Interface replacements in a nanobody designed against ribosomal protein bL21

The starting design was a nanobody (VHH) modelled against strands and adjoining loops of bacterial large ribosomal subunit protein bL21, which it engaged mainly through CDR3.

Target sequence: MYAVVETGGKQYRVQEGDSLVVERLDAPADGEVALERVLLVADGETCKVGTPVVDGARVVARVEKHLRGPKVTVFTYKAKKNQHRKLGHRQELTRLRIEKIEG

Starting design: EVQLVESGGGVVQPGGSLRLSCAASGFTFRDYGMYWYRQAAGIERELIASISTGGNTNYVDSVKGRFTISRDNSENTMYLQMNSLRAEDTGLYYCAANELYSVLTGRSTRYWGQGTLVTVSS

Folding the sequences together gives this model.
């Protein structure tokens, strides 16, 4: 059984017991999280596909840790082709443990 | 009015057992994750066990194999069975209830109990 969830503008395929890293959520570090934007739930030969989300479905996860990703260099494009700007950036992230797919 | 009321604390010898209860009212119990925290003297309150809305349990290493968290949704009550108690288990034990954090709305609600004292002494 797996689901596809959407958070932070990204999609993730998850199963119960998975560890998942997503864009930072303002959830308590010791709390549970409901991921309500479920795009698909697959259970053996049964598949529910959202239009755009599967009604009544959610994925329940536990927050394991809030963390920061590696530093990356981000280039921004300007109207002139030869001009680049370097920006240092570290993503704010949350690691989740997938506890239950409800749907 | 929301209430979480812990009970079952007391004085026990090392190696003994206690069963804590947390009776809940004023919210839909089955929709909340439930948690036991412990606060020893001079230490910040620490999470020791949790049980999800779906019944999945988690423990810190120091209590694994000795403590068992459970819930009875028909009685709106969470329990902590504490076996093989040690002196370092002494402290105030708090229950907490946490509404699932909604990624869609950005909200969750947390409630705390008042605590029940556990003393493990020879």
């Amino acid at each position: 059984m797996y689901a596809v969830v959407e958070t932070g503008g990204k999609q993730y395929r998850v199963q119960e017991g998975d560890s998942l890293v997503v864009e930072r959520l303002d959830a308590p570090a010791d709390g549970e999280v409901a991921l309500e934007r479920v795009l698909l739930v697959a259970d053996g030969e049964t598949c529910k596909v959202g239009t755009p989300v599967v009604d009544g479905a959610r994925v329940v996860a536990r927050v394991e840790k809030h963390l920061r990703g590696p530093k990356v260099t981000v280039f921004t494009y300007k109207a002139k082709k030869n001009q680049h700007r370097k920006l240092g950036h570290r993503q704010e992230l949350t690691r989740l443990r997938i506890e239950k797919i409800e749907g | 009015e929301v209430q979480l009321v812990e009970s079952g604390g007391g004085v026990v010898q090392p190696g003994g057992s206690l069963r804590l209860s947390c009776a809940a009212s004023g919210f839909t119990f089955r929709d909340y994750g439930m948690y036991w925290y412990r606060q020893a003297a001079g230490i910040e309150r620490e999470l020791i066990a949790s049980i999800s809305t779906g019944g999945n349990t988690n423990y810190v290493d120091s209590v694994k194999g000795r403590f068992t968290i459970s819930r009875d949704n028909s009685e709106n009550t969470m329990y902590l069975q504490m076996n093989s108690l040690r002196a370092e288990d002494t402290g105030l034990y708090y229950c907490a209830a946490n509404e699932l954090y909604s990624v869609l709305t950005g909200r969750s609600t947390r409630y705390w109990g008042q605590g029940t004292l556990v003393t493990v002494s020879s």

Numbering is sequential along each chain and follows no antibody scheme. In CDR3, binder Y101 and V103 paired with the target backbone at E32 and A34, while binder L100, S102 and L104 added contacts between target E32 and E36. Binder Y35 in CDR1 met target D30, and binder S52 and T53 in CDR2 rested against target E32.

All structures were computed rather than measured, and each effect on binding reflects a prediction model's assessment of the interface. Each round altered the best design so far, called the reference, and replacements were carried forward only when they improved on it.

Round 1 tested L104→N in CDR3, where the leucine lay against target E36 and hydrogen-bonded to it through its backbone. Predicted binding was weaker. The variant could not be placed reliably on the target. Since asparagine can offer the same backbone bond, the leucine's nonpolar packing probably mattered.

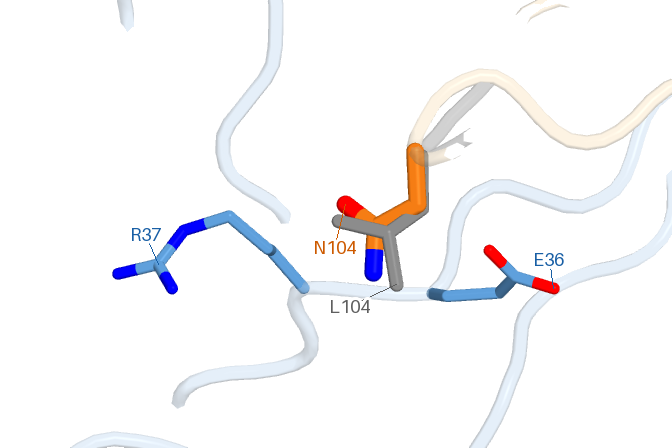
L104→N near target E36 and R37, with the old side chain gray, the new one orange and target residues blue. In every panel, a dashed line is a polar contact in that particular model; the text goes by what most predictions agree on, which may be fewer bonds.

Round 2 combined N98→W/V103→R in CDR3. The asparagine only grazed target P28, whereas the valine packed against target L25 and L35 and made backbone bonds to A34 and E36. The calculation strongly disfavored the pair, and no dependable binding geometry emerged. A long, charged arginine would plausibly fit poorly beside the leucines, although the tryptophan may have contributed.

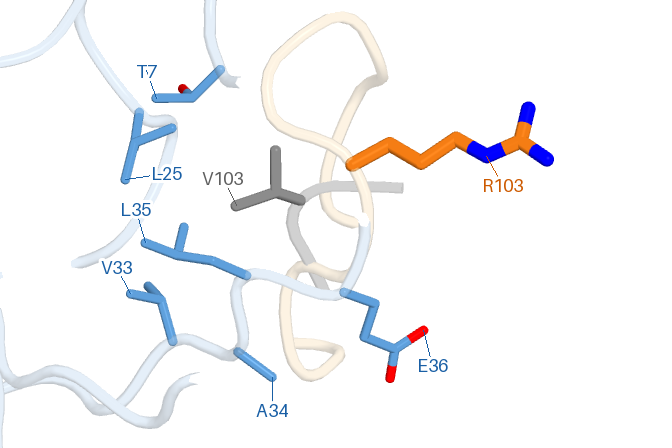
V103→R with target L25, A34, L35 and E36.

In round 3, T53→H/E99→R altered two binder residues near target E32. The CDR2 threonine packed against it and formed a backbone hydrogen bond, while the CDR3 glutamate scarcely reached it. The predicted effect was negative, and the binder's placement was uncertain. Histidine may have crowded a close contact, but neither replacement was tested alone.

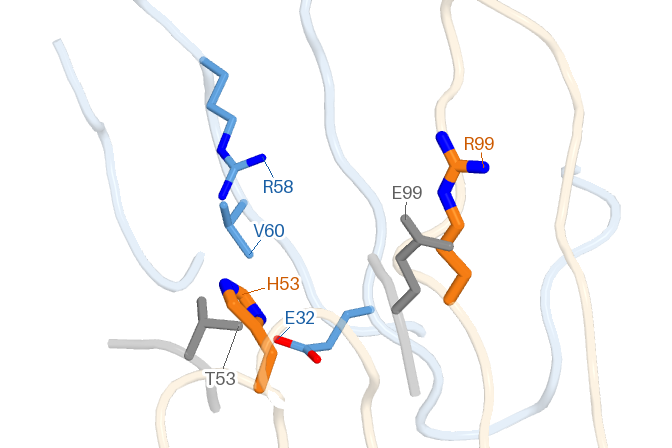
T53→H/E99→R with target E32, R58 and V60.

Round 4 introduced G54→Y/R110→S, in CDR2 and CDR3 respectively, where neither residue had a steady target contact. The result was a large predicted gain, and the variant became the reference. Binder Y54 packed against target V60 and K100 and hydrogen-bonded to target E102, while binder S110 formed no lasting contact. New hydrogen bonds also linked binder S50 to target R62 and binder N58 to target D30. The ring plausibly helped by covering valine and the aliphatic part of lysine, though the serine's share was not separated.

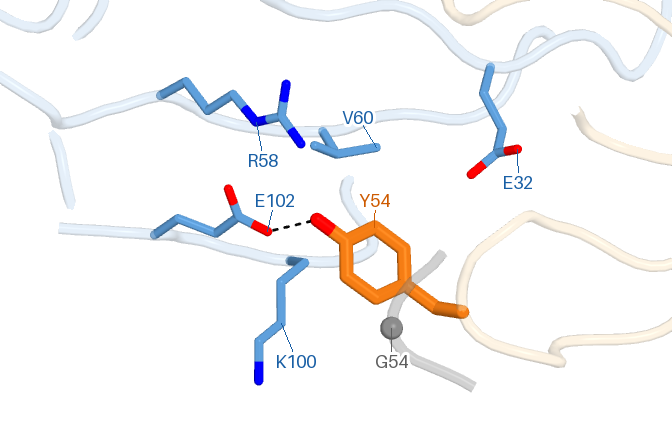
G54→Y with target V60, K100 and E102.

Round 5 made Y35→R/L100→R. The CDR1 tyrosine had rested on target D30 and bonded to its backbone, and the CDR3 leucine had covered target E32, V33 and A34. Predicted binding was much weaker. Binder R35 bonded to the backbone of target A29 and D30, and binder R100 retained the packing and reached target V60, but came close to target R58. Repulsion between these positive charges may have contributed, as may lost contacts, including that of binder framework residue L47 with target D30.

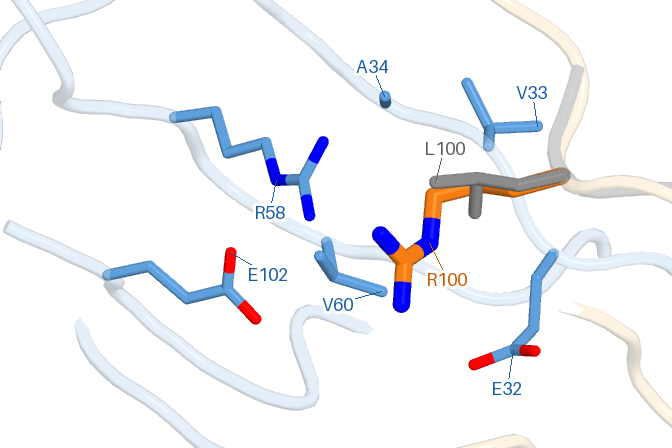
L100→R with target E32, A34, R58 and V60.

Round 6 examined N58→D/S102→D. The CDR2 asparagine had packed against and hydrogen-bonded to target D30, and the CDR3 serine had bonded to target E36. A large predicted loss followed, with no reliable model of the complex. Each replacement would put a carboxylate beside an acidic target residue, making repulsion a likely cause.

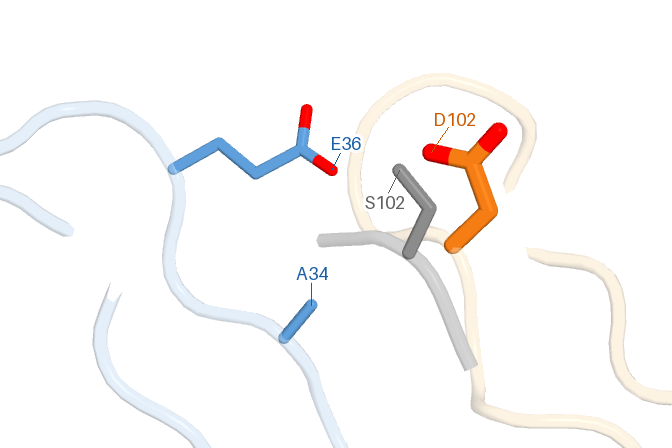
S102→D with target A34 and E36.

In round 7, Y54→F/S102→D changed the same serine, the partner of target E36, along with the tyrosine that contacted target V60, K100 and E102. The pair was predicted to diminish binding sharply, and the binding mode was unresolved. The aspartate shared with round 6 was the likelier cause, although phenylalanine also lacks the tyrosine's hydrogen-bonding hydroxyl.

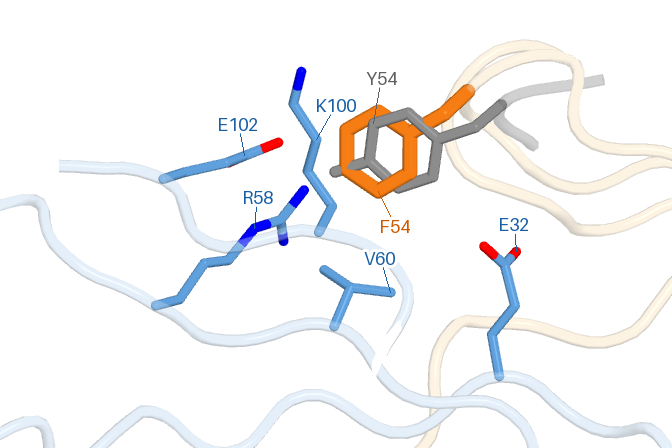
Y54→F with target V60, K100 and E102.

Round 8 tested S52→G/S108→G. Binder S52 in CDR2 leaned on target E32, while binder S108 in CDR3 had no consistent partner. The calculation favored the variant, which became the reference. Binder G52 hardly reached target E32, G108 remained without a partner, and V103 gained packing against target A34. Binder S50 and N58 lost their hydrogen bonds to the target, so the contacts did not readily explain the gain. Glycine may have let the loops settle differently.

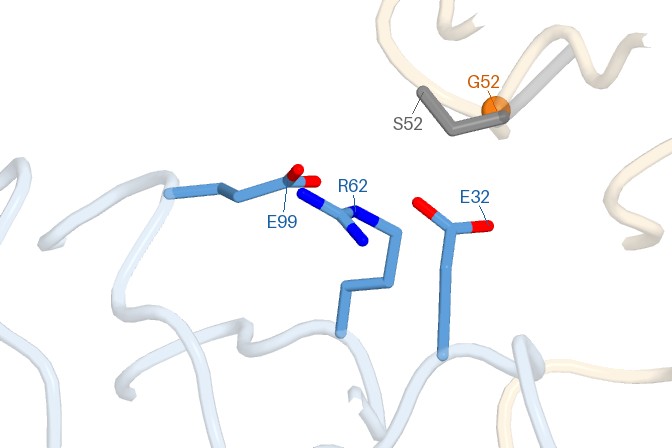
S52→G with target E32, R62 and E99.

Round 9 made V103→W, replacing the valine nestled against target L25, A34 and L35. The predicted effect was negative. Tryptophan hydrogen-bonded to target T7, reached V22 and V33 and kept the backbone pairing with A34, but lost the backbone bond to E36. Broader contact thus brought no benefit, perhaps because the bulky ring disturbed the seating of CDR3.

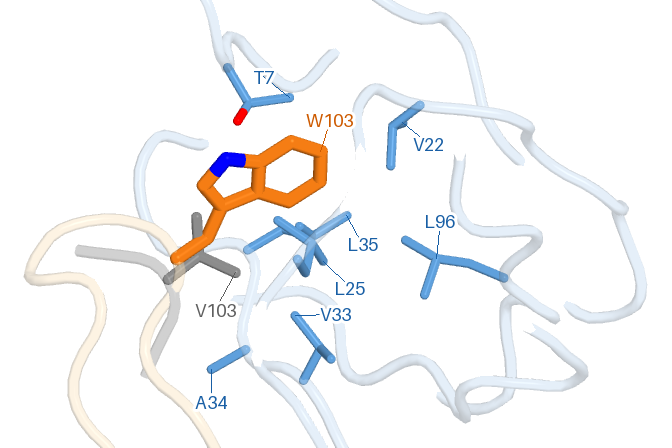
V103→W with target T7, V22, L25, V33 and L35.

Round 10 introduced N58→R in CDR2, where the asparagine now only brushed target R62. The replacement was predicted to boost binding and was carried into the reference. The arginine packed against target R62 despite their like charges. Arginines can stack, and nearby acidic residues might have offset the repulsion, but this explanation remained an inference.

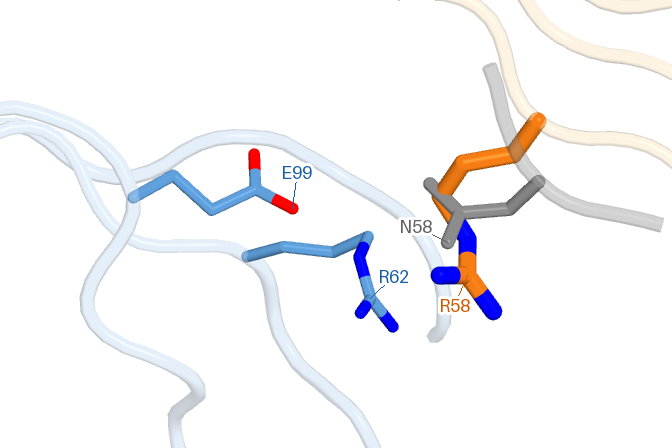
N58→R with target R62 and E99.

Round 11 restored two starting residues through Y54→G/R58→N. The tyrosine had covered target V60 and K100 and by now bonded to target E99, while the arginine had lain against target R62. Predicted binding was weaker. The glycine made only glancing contact with target E32, as did the asparagine with target R62 and E99, suggesting that the longer side chains helped CDR2 reach the target strands.

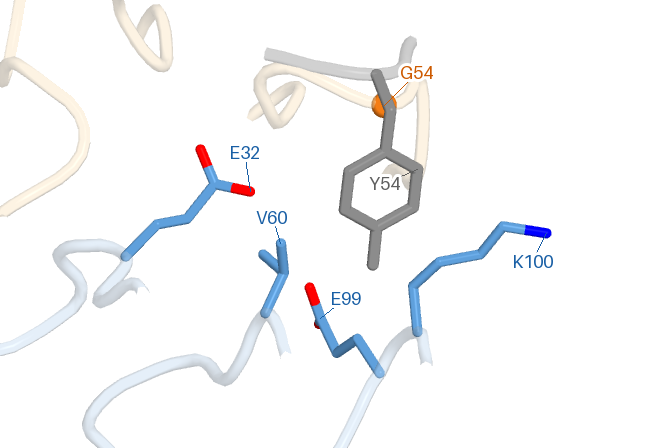
Y54→G with target E32, V60, E99 and K100.

Round 12 applied L100→D/Y101→K to CDR3. The leucine had packed along target E32 to A34, and the tyrosine had lain against target D26, A27 and V33 while pairing with the strand backbone. The predicted effect was strongly negative, and the complex could not be modelled with confidence. Charged side chains probably substituted poorly for this packing, with the aspartate also facing acidic target E32.

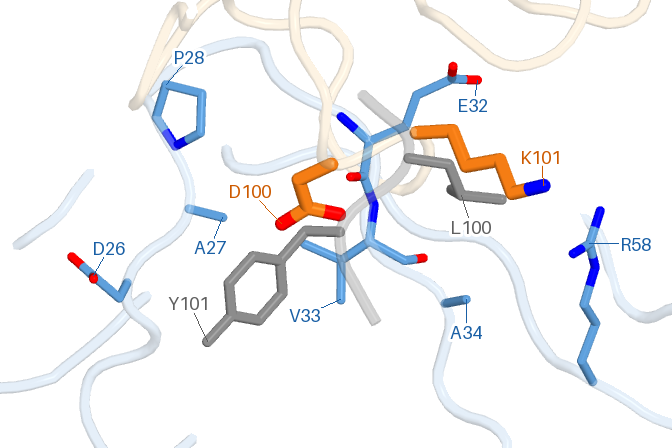
L100→D/Y101→K laid onto the earlier design's pose, with target D26, A27, E32, V33 and A34.

Round 13 tested Y101→L alone, at the tyrosine contacting target D26, A27 and V33. It produced a large predicted loss. Leucine preserved the backbone pairing and the packing against target A27 and V33 but no longer reached D26. Hydrogen bonds from binder Y54 to target E99 and from binder V103 to target E36 disappeared, and new contacts, including a salt bridge from binder R58 to target D30, did not compensate. The site appeared to need the ring's reach and shape as well as its hydrophobicity.

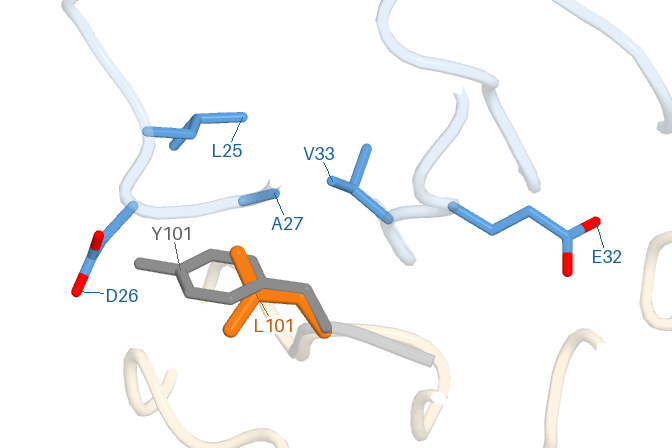
Y101→L with target D26, A27 and V33.

In round 14, V103→I lengthened the side chain facing target L25 and L35. Predicted binding was essentially unchanged, and the reference kept valine. Isoleucine retained both leucine contacts and reached target T7. Like tryptophan, it lost the backbone bond to target E36, so bulk seemed a better explanation for round 9 than the loss of that bond.

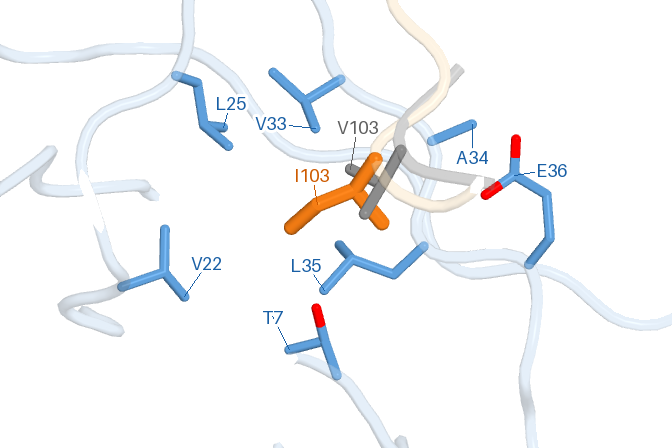
V103→I with target T7, L25, L35 and E36.

Round 15 combined N56→K/L100→H. The CDR2 asparagine had hydrogen-bonded to target E99, and the leucine had lain across target E32, V33 and A34. The pair was strongly disfavored by the calculation and yielded no trustworthy placement. Lysine might have been expected to suit a glutamate partner, which cast suspicion on the more polar histidine replacing leucine, but their effects could not be separated.

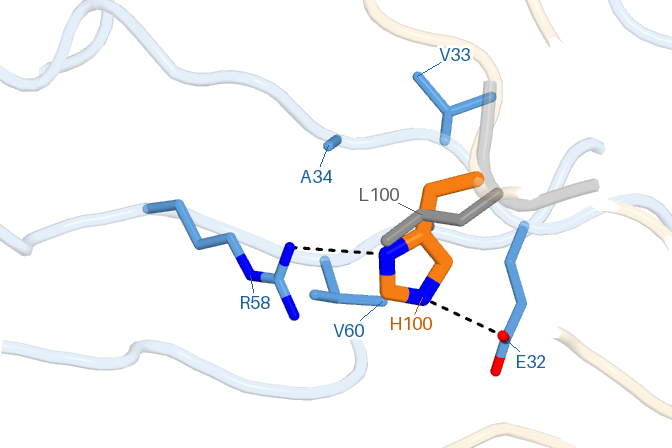
L100→H with target E32, V33 and A34.

Round 16 made Y54→K/L104→H. The tyrosine had engaged target V60, E99 and K100, and the leucine had rested against target E36 and R37. The variant was predicted to diminish binding. Lysine lost the tyrosine's contacts and sat near the like charge of target R58, while histidine held on to target E36 but not R37. Reduced packing at either site, or the repulsion, could have been responsible.

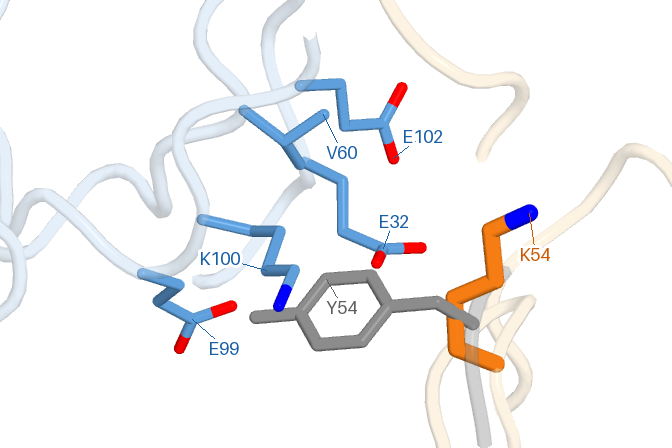
Y54→K with target V60, E99 and K100.

Round 17 examined L100→N/S102→G, at the leucine covering target E32 to A34 and the serine bonded to target E36. Predicted binding was far weaker, with no well-defined arrangement of the complex. The pair removed a nonpolar surface and a hydroxyl on either side of binder Y101, which may have loosened the backbone pairing.

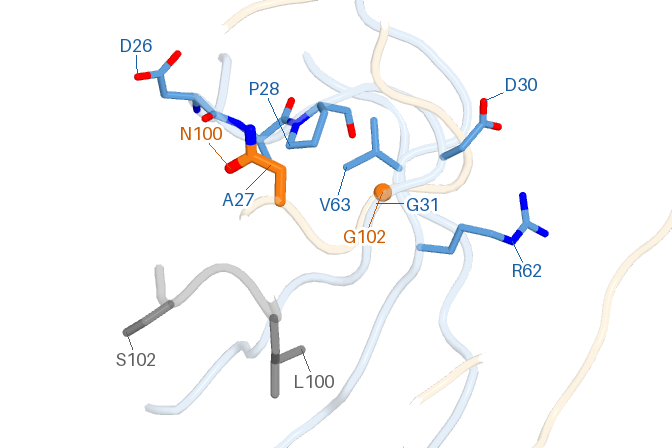
L100→N/S102→G laid onto the earlier design's pose, with target D26, A27, P28, D30 and R62.

Round 18 tested E99→D in the binder's CDR3, where the glutamate made only marginal contact with target E32. The calculation disfavored it. Aspartate was equally peripheral, but binder Y54 switched its hydrogen bond from target E99 to target E102, and binder S50 regained bonds to target D30 and R62. These contacts offered no clear explanation for the loss.

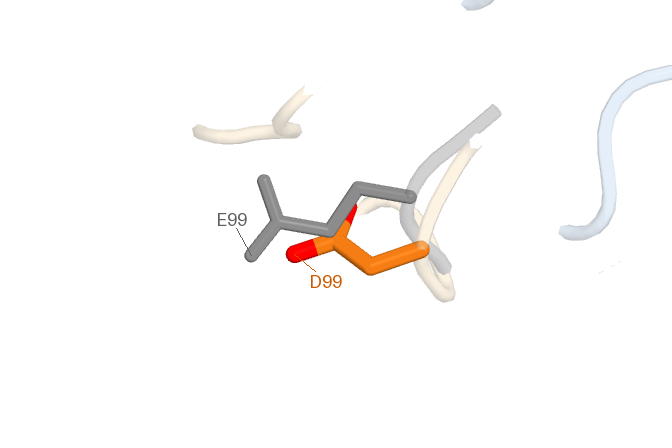
E99→D in the binder, with no target residue close enough to be drawn.

The best design overall was the reference from round 10, carrying S52→G/G54→Y/N58→R/S108→G/R110→S. Its interface was modelled with confidence, and its predicted binding was much stronger than that of the start.

Final design: EVQLVESGGGVVQPGGSLRLSCAASGFTFRDYGMYWYRQAAGIERELIASIGTYGNTRYVDSVKGRFTISRDNSENTMYLQMNSLRAEDTGLYYCAANELYSVLTGRGTSYWGQGTLVTVSS

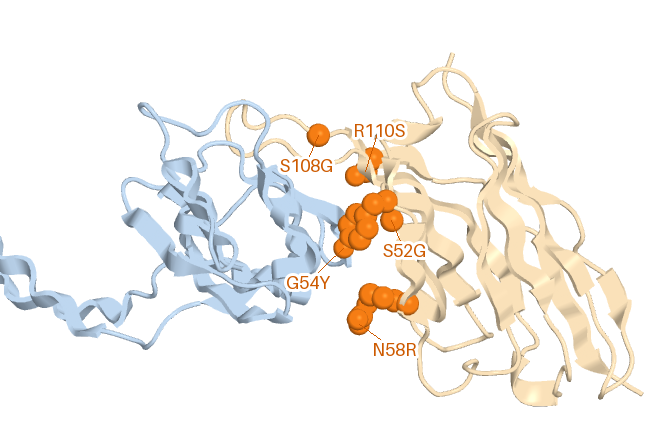
The whole final complex, with the target pale blue, the binder pale orange and side chains that differ from the start as orange spheres.

Taken together, the predictions favored a CDR3 that paired with the target backbone at E32 and A34 and packed closely around it. Single replacements supported tyrosine over leucine at binder position 101, a compact branched hydrophobe (valine or isoleucine) at 103, leucine over asparagine at 104 and glutamate over aspartate at 99. Paired replacements pointed, less directly, to keeping binder Y35 against target D30, T53 against target E32, nonpolar L100 along the strand and the small hydrogen-bonding S102 beside target E36.

In CDR2, the calculation favored arginine at binder position 58 against target R62, together with designs carrying glycine at 52 and tyrosine at 54, the latter over target V60 and K100. It disfavored variants with acidic side chains facing target D30, E32 or E36, polar or charged residues at binder position 100, or very large residues at 103. Although the site was rich in acidic residues, added positive charge was no general route to stronger predicted binding, and every variant that traded a nonpolar or aromatic packing residue for lysine or arginine was disfavored.